Editing a nanobody against acyl carrier protein

The target is a bacterial acyl carrier protein: MDAQTLHDKLTGVFRAVFGSDTLTVTDATTAADVEGWDSLAQINLVVGAEEAFAVRFAVAEIRALKDVGGFKALIATKIQAAGR

The starting nanobody, numbered sequentially along its chain, is: QVQLVESGGGLVQAGGSLRLSCAASGISLRFMVMAWYRQDPGKQRALVARIYLNGKANYDDSVKGRFTISRDNAKNTVHLQMNSLKPEDTAVYYCNAYSLRDWRNYWGQGTQVTVSS

The predicted pose of the binder on its target:
């Protein structure tokens, strides 16, 4: 999966979770940059990304994330590790 | 296989109400953005209402305050409550689901709503 396709699909997960057709994210985007990114939204983003990309994340991996760029890198790593 | 089945359409007089239902099978609505579209003869389908995973809903301006979209993930259903109906609301209404699992849109077969004056 190329980087732009991964970014576009992850943006779709954000839009579905936060209820916005127009929400955009960048690699530098953090929870502070997105209205409503509380603990529940975080859980929904993680589970939504697991479903959308057919991957599973460890708690420690999620806790280490600082921004969307880190999340994209983690997703890419998981997809590659699955031989896809 | 994902299936969407609409029900609740029919004939109603202006000022009346209808409740449309959409039952999904083959996938959980938990990972779907759900919508209702309408189609007039000779035209493309147009969005009426959309409901997101967090329960937020968006409406076409022409139905705001009259229609309410809702979802019940436990029953795997979506509803459109249509109040204060007008003859211009006459159309075929389609349930739509956008799945995060496969990034595909799924459609029901449609249900006719006819509002007589």
């Amino acid at each position: 999966m190329d980087a732009q396709t991964l970014h576009d699909k992850l943006t779709g997960v954000f839009r579905a979770v936060f209820g916005s057709d127009t929400l955009t994210v960048t690699d530098a985007t953090t929870a502070a940059d997105v209205e409503g990114w509380d603990s529940l939204a975080q859980i929904n983003l993680v589970v939504g990304a697991e479903e959308a990309f057919a991957v599973r994340f460890a708690v420690a991996e999620i806790r280490a994330l600082k921004d969307v760029g880190g999340f994209k890198a983690l997703i890419a790593t998981k997809i590659q590790a699955a031989g896809r | 296989q994902v299936q969407l089945v609409e029900s609740g359409g029919g004939l109603v007089q202006a000022g009346g109400s209808l409740r449309l239902s959409c039952a999904a099978s083959g996938i959980s609505l938990r990972f779907m953005v759900m919508a209702w579209y309408r189609q007039d003869p000779g035209k493309q389908r147009a969005l009426v209402a959309r409901i997101y995973l967090n329960g937020k809903a968006n409406y076409d301006d022409s139905v705001k305050g009259r229609f309410t979209i809702s979802r019940d993930n436990a029953k795997n259903t979506v509803h459109l409550q249509m109040n204060s109906l007008k003859p211009e609301d006459t159309a075929v209404y389609y349930c739509n689901a956008y799945s995060l699992r496969d990034w595909r849109n799924y459609w029901g077969q449609g249900t006719q709503v006819t509002v007589s004056s």

All structures and effects of edits described here are computed predictions, not measurements.

Trial 1 makes the edit V33I in the binder's CDR1, and predicted affinity decreases. Like valine, isoleucine rests against the target's helical A16, but binder Y52 loses its packing against target D21. The extra carbon may crowd a snug fit. The starting design remains the incumbent, the best so far.

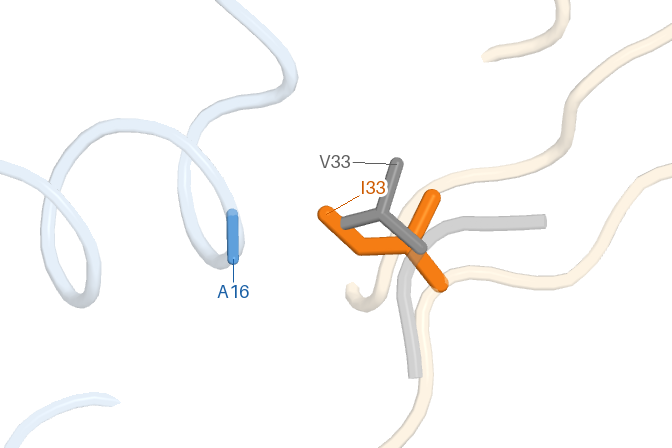
V33I beside target A16, with the old side chain gray, the new one orange and target residues blue. Each close-up shows one of several predicted models, with close polar atoms joined by dashes; the discussion ignores those that don't recur across predictions.

Trial 2 tries V33L, which is predicted to destabilize the complex severely. The variant cannot be placed reliably on the target. With both larger side chains faring worse, the space beside target A16 seems to suit the compact valine, which stays.

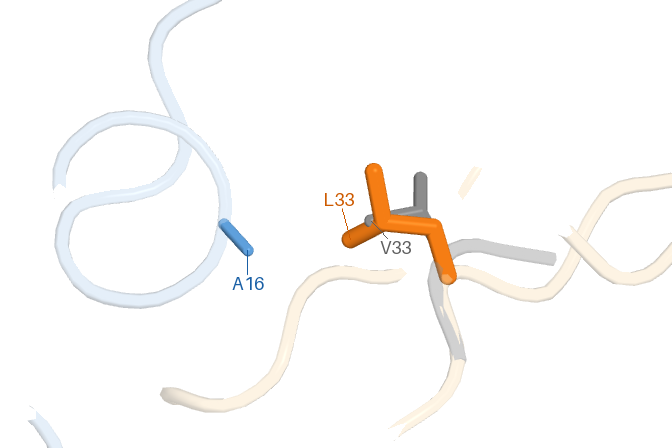
V33L beside target A16.

Trial 3 combines L53M in CDR2 with L100V in CDR3, and predicted affinity drops sharply. In the incumbent, both leucines touch target A16, while L53 also meets V17 and makes a backbone-to-backbone hydrogen bond with A16. The variant has no dependable binding geometry, and neither edit can be blamed individually. Both are dropped.

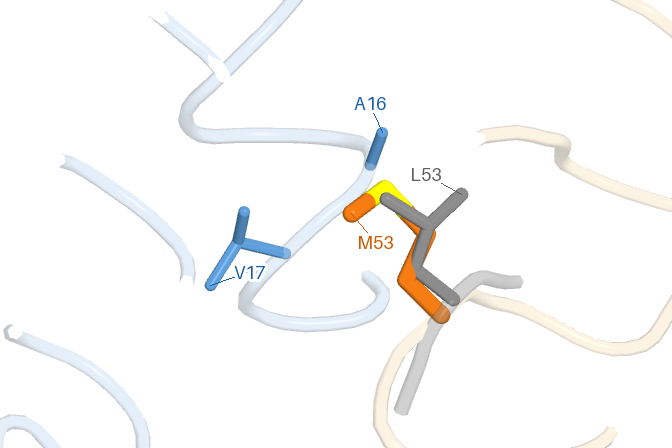
L53M with target A16 and V17.

Trial 4, Y52R in CDR2, is predicted to be strongly deleterious. The tyrosine lies against the target's loop at G19 and D21 and hydrogen-bonds to D21. Arginine might seem a natural partner for that aspartate, yet no convincing complex emerges. The ring may matter more than an added positive charge, and Y52 stays.

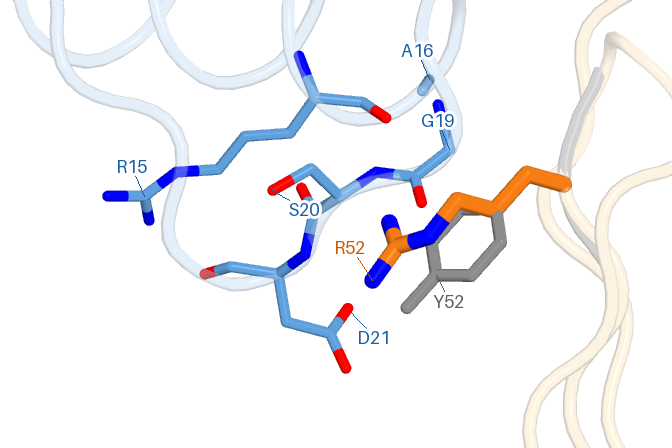
Y52R, laid onto the earlier design's pose, with target R15, A16 and G19 to D21.

Trial 5 pairs Y52N with L53M, and the variant is predicted to bind far more weakly. Its position on the target is uncertain. Asparagine can hydrogen-bond but lacks the ring that covers target G19, while methionine replaces the branched side chain at A16 and V17. Either could be responsible, and neither is kept.

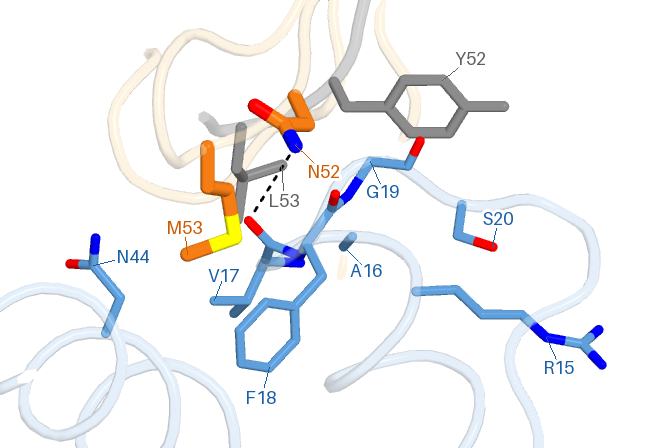
Y52N and L53M with target R15 to S20 and N44.

Trial 6 tests Y52L, and predicted affinity falls steeply. Again there is no trustworthy pose. Leucine offers neither a flat face for target G19 nor a hydroxyl for D21, so hydrophobicity alone appears insufficient. The incumbent stands.

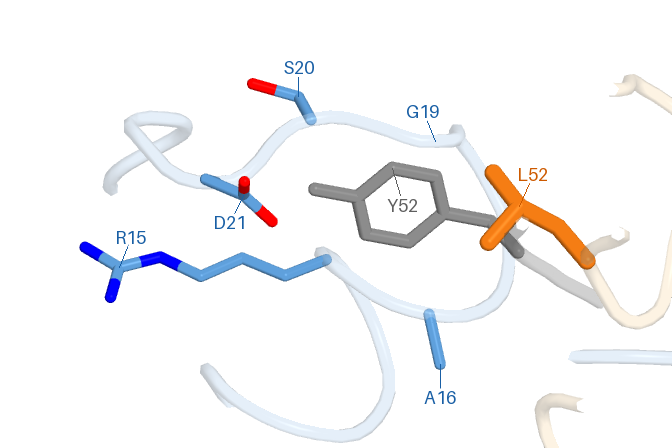
Y52L with target R15, A16 and G19 to D21.

Trial 7, F31Y in CDR1, is predicted to destabilize the complex. Both rings sit against the target's helical V47 and E51, and binder Y52 even gains a contact with target A16. These contacts do not explain the loss, though the added hydroxyl may be costly to bury. F31 is retained.

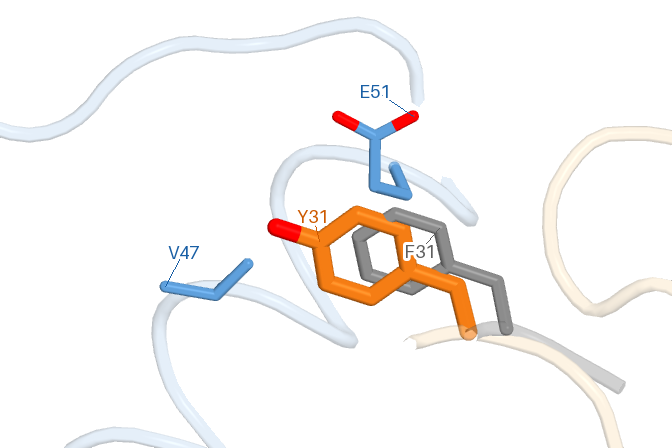
F31Y with target V47 and E51.

Trial 8 joins K56H in CDR2 to L100M, a combination predicted to be highly deleterious. The incumbent's K56 touches target G19 and its L100 touches A16, whereas the variant has no reliable placement. The effects of shortening the lysine and unbranching the leucine cannot be separated, and both edits are discarded.

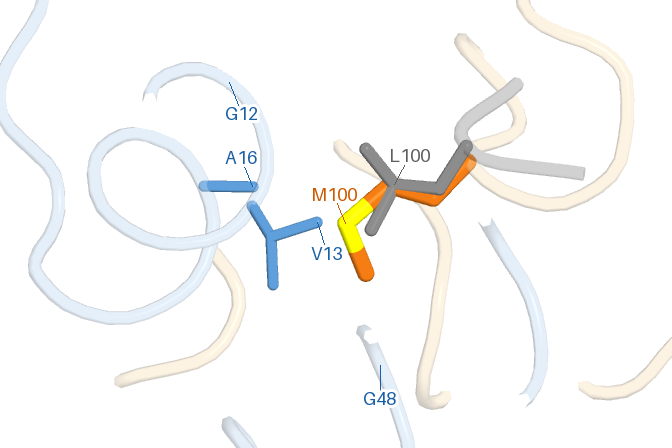
L100M with target G12, V13, A16 and G48.

Trial 9 tries Y52W, and predicted affinity increases. Tryptophan gives up the hydrogen bond to target D21 but keeps touching G19 and D21, and adds R15, A16 and S20. Glycine leaves the backbone exposed, so a broad, flat ring plausibly suits this junction of helix and loop. That would also fit the losses with nonaromatic replacements. This variant becomes the incumbent.

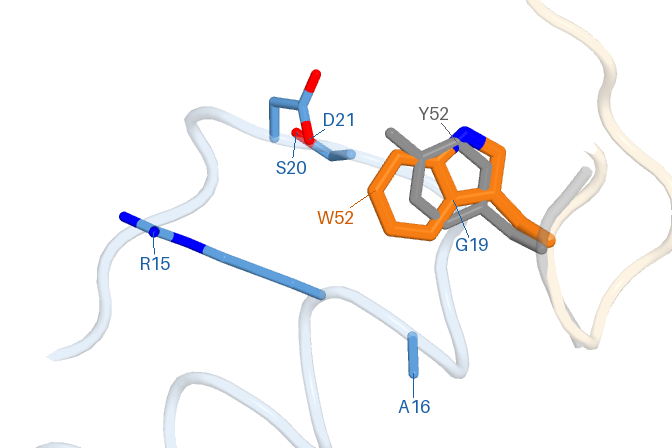
Y52W with target R15, A16 and G19 to D21.

Trial 10 makes R30Q in CDR1 and R50Y in CDR2, and is predicted to destabilize the complex greatly. R30 only grazes target V47, but R50 forms a salt bridge with D21, which tyrosine cannot replace. That loss is a likely reason why no credible pose is found, although the edits are not tested separately. Both arginines stay.

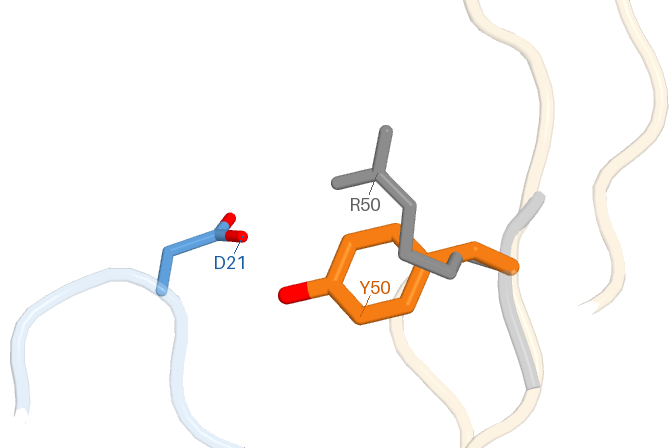
R50Y, laid onto the earlier design's pose, with target D21.

Trial 11, R104L in CDR3, is predicted to be neutral. Neither side chain makes lasting contact with the target, which probably explains why removing the charge matters so little. The incumbent is unchanged.

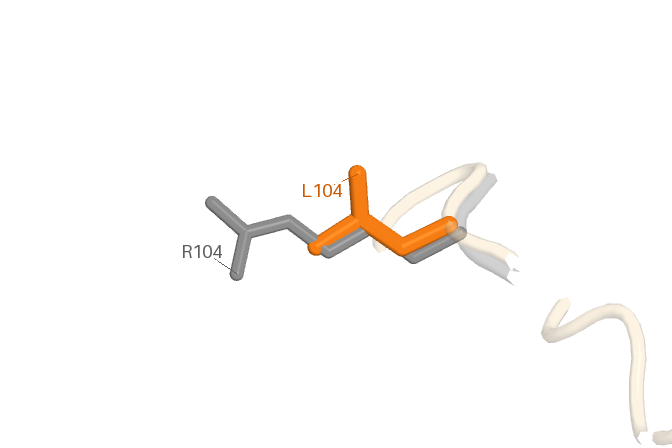
R104L, with no target residue close enough to be drawn.

Trial 12 combines F31L with N58E in CDR2, and predicted affinity is about the same. Leucine preserves the contacts with target V47 and E51. N58 has no persistent partner, while glutamate brings a negative charge near target D21. Both edits may be tolerated, or their effects may cancel. Neither is carried forward.

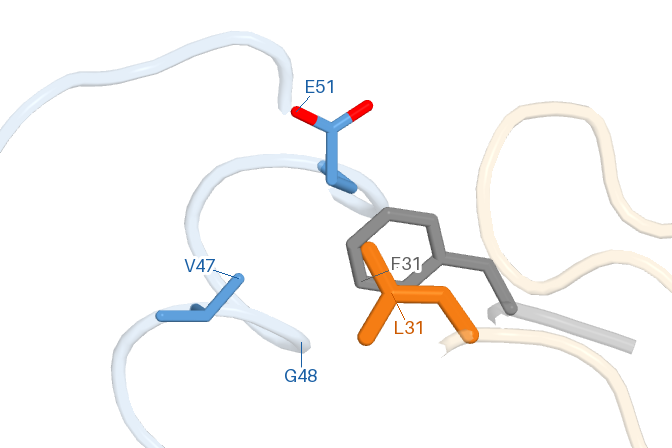
F31L with target V47, G48 and E51.

Trial 13 tests R30V, and the variant is predicted to bind more weakly. Arginine's glancing contact with target V47 disappears. So faint a contact hardly explains the result, but length or positive charge may be useful against this acidic protein. R30 stays.

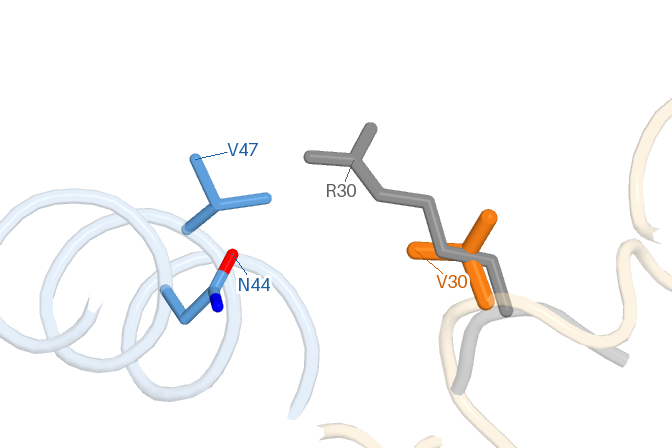
R30V with target N44 and V47.

Trial 14, L100W, brings a large decrease in predicted affinity. Leucine fits against target A16, while the tryptophan variant settles into no reliable pose. The bulky ring probably lacks room against this helix, so the incumbent keeps L100.

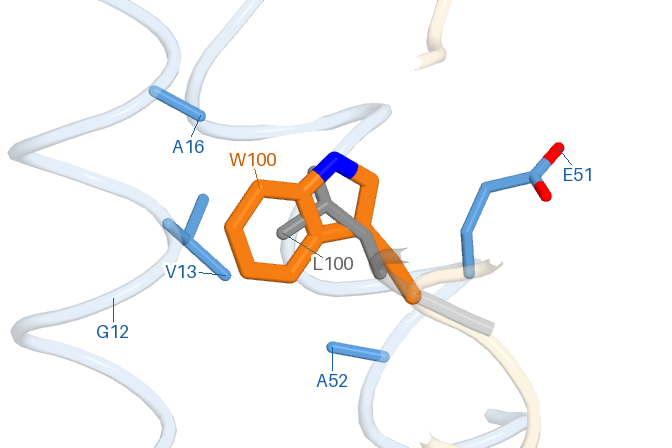
L100W with target G12, V13, A16, E51 and A52.

Trial 15 makes V33H, which is predicted to be severely deleterious. The binding geometry becomes uncertain. Histidine is larger and more polar than valine, a poor match for the methyl group of target A16. Together with the isoleucine and leucine results, this suggests a tight size limit, and V33 remains.

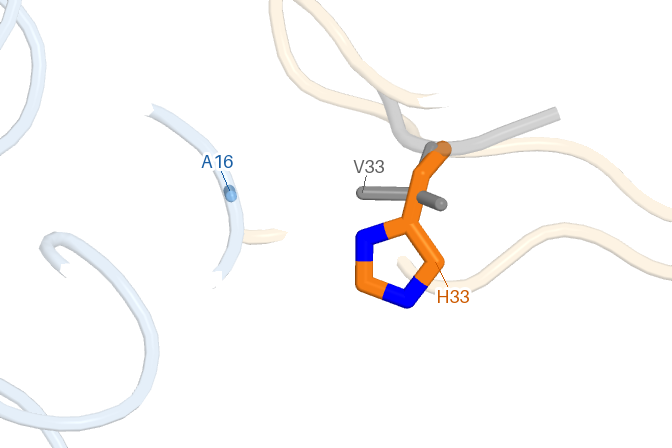
V33H beside target A16.

Trial 16 pairs L53I with L100V and is predicted to destabilize the complex markedly. I53 keeps the backbone hydrogen bond and packing with target A16 but loses V17. The shorter V100 merely brushes A16 and A52. Thinner hydrophobic packing at either position could account for the loss, and both leucines stay.

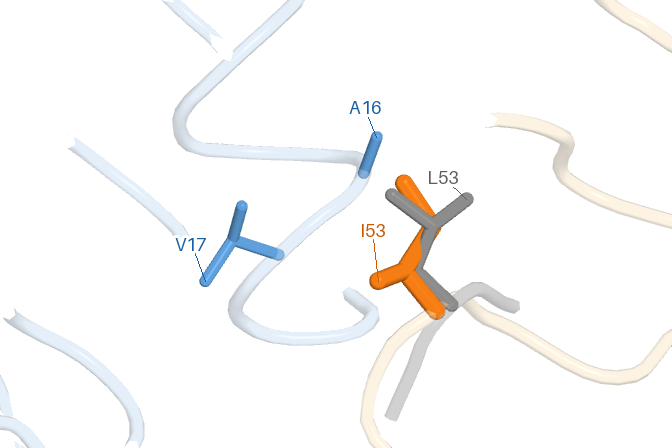
L53I with target A16 and V17.

Trial 17 combines N54M and N58D in CDR2, and the variant is predicted to bind much more tightly. The incumbent's N54 touches target V17 and F18 and hydrogen-bonds to the F18 backbone. Methionine gives up F18, keeps V17 and reaches the helical L40, A41 and N44, a largely nonpolar patch suited to a long, flexible side chain. Position 58 has no regular target contact before or after. M54 is thus the likelier source of the gain, though it is not isolated. Both edits enter the incumbent.

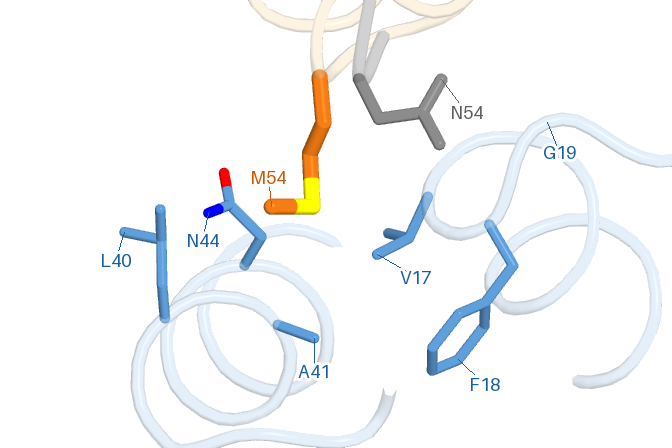
N54M with target V17, F18, G19, L40, A41 and N44.

Trial 18, W103E in CDR3, is predicted to be beneficial. The incumbent's tryptophan touches target K9, G12 and A52. Glutamate retains only K9 but forms a salt bridge with it. Binder R101 also gains hydrogen bonds, from its own backbone to target K9 and to the backbone of target E51. Charge pairing and a better seated CDR3 appear to outweigh the lost packing, and the incumbent now carries E103.

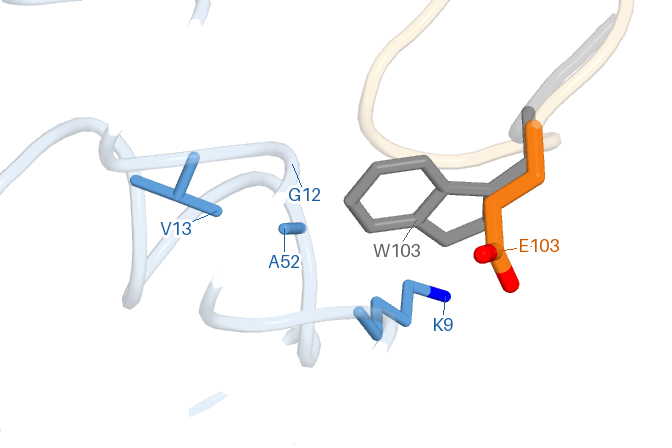
W103E with target K9, G12, V13 and A52.

Trial 19 tries R30K, and predicted affinity is essentially unchanged. By now R30 hydrogen-bonds to target N44. Lysine makes no sustained contact, and binder F31 loses its contact with target G48, so these interactions seem dispensable. Given the earlier loss with valine, a long, positive side chain may be what counts. The incumbent keeps R30.

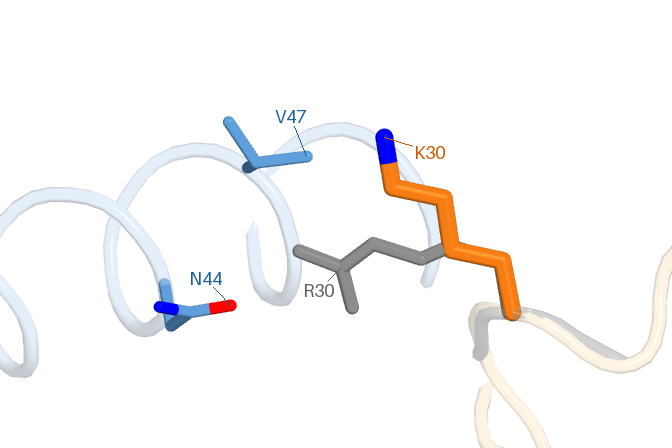
R30K with target N44 and V47.

The best design overall comes from trial 18 and carries Y52W, N54M, N58D and W103E. It has a confidently modelled interface and is predicted to bind far more tightly than the start.

Its sequence is: QVQLVESGGGLVQAGGSLRLSCAASGISLRFMVMAWYRQDPGKQRALVARIWLMGKADYDDSVKGRFTISRDNAKNTVHLQMNSLKPEDTAVYYCNAYSLRDERNYWGQGTQVTVSS

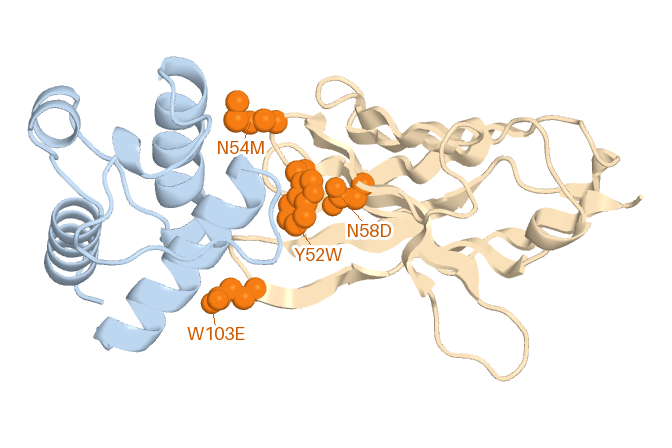
The whole final complex, with the target pale blue, the binder pale orange and side chains that differ from the start as orange spheres.

Against this target, the predictions favor closely fitted nonpolar side chains around its A16: a compact valine at binder position 33 and leucines at 53 and 100, though the evidence for L53 comes only from paired edits. They favor a broad aromatic ring at 52, covering target R15, A16 and the G19 to D21 loop, and probably methionine at 54, reaching L40, A41 and N44. Position 31, against target V47 and E51, appears to suit phenylalanine or leucine.

Around this core, the favored design pairs opposite charges: binder R50 with target D21, R101 with E51 and E103 with K9. Binder K56 hydrogen-bonds to the target's G19 backbone, and position 30 does about equally well with arginine or lysine. The predictions advise against enlarging V33, placing tryptophan at 100, removing the ring at 52, adding a hydroxyl to F31 or putting valine at 30, and they suggest caution about giving up the R50 salt bridge.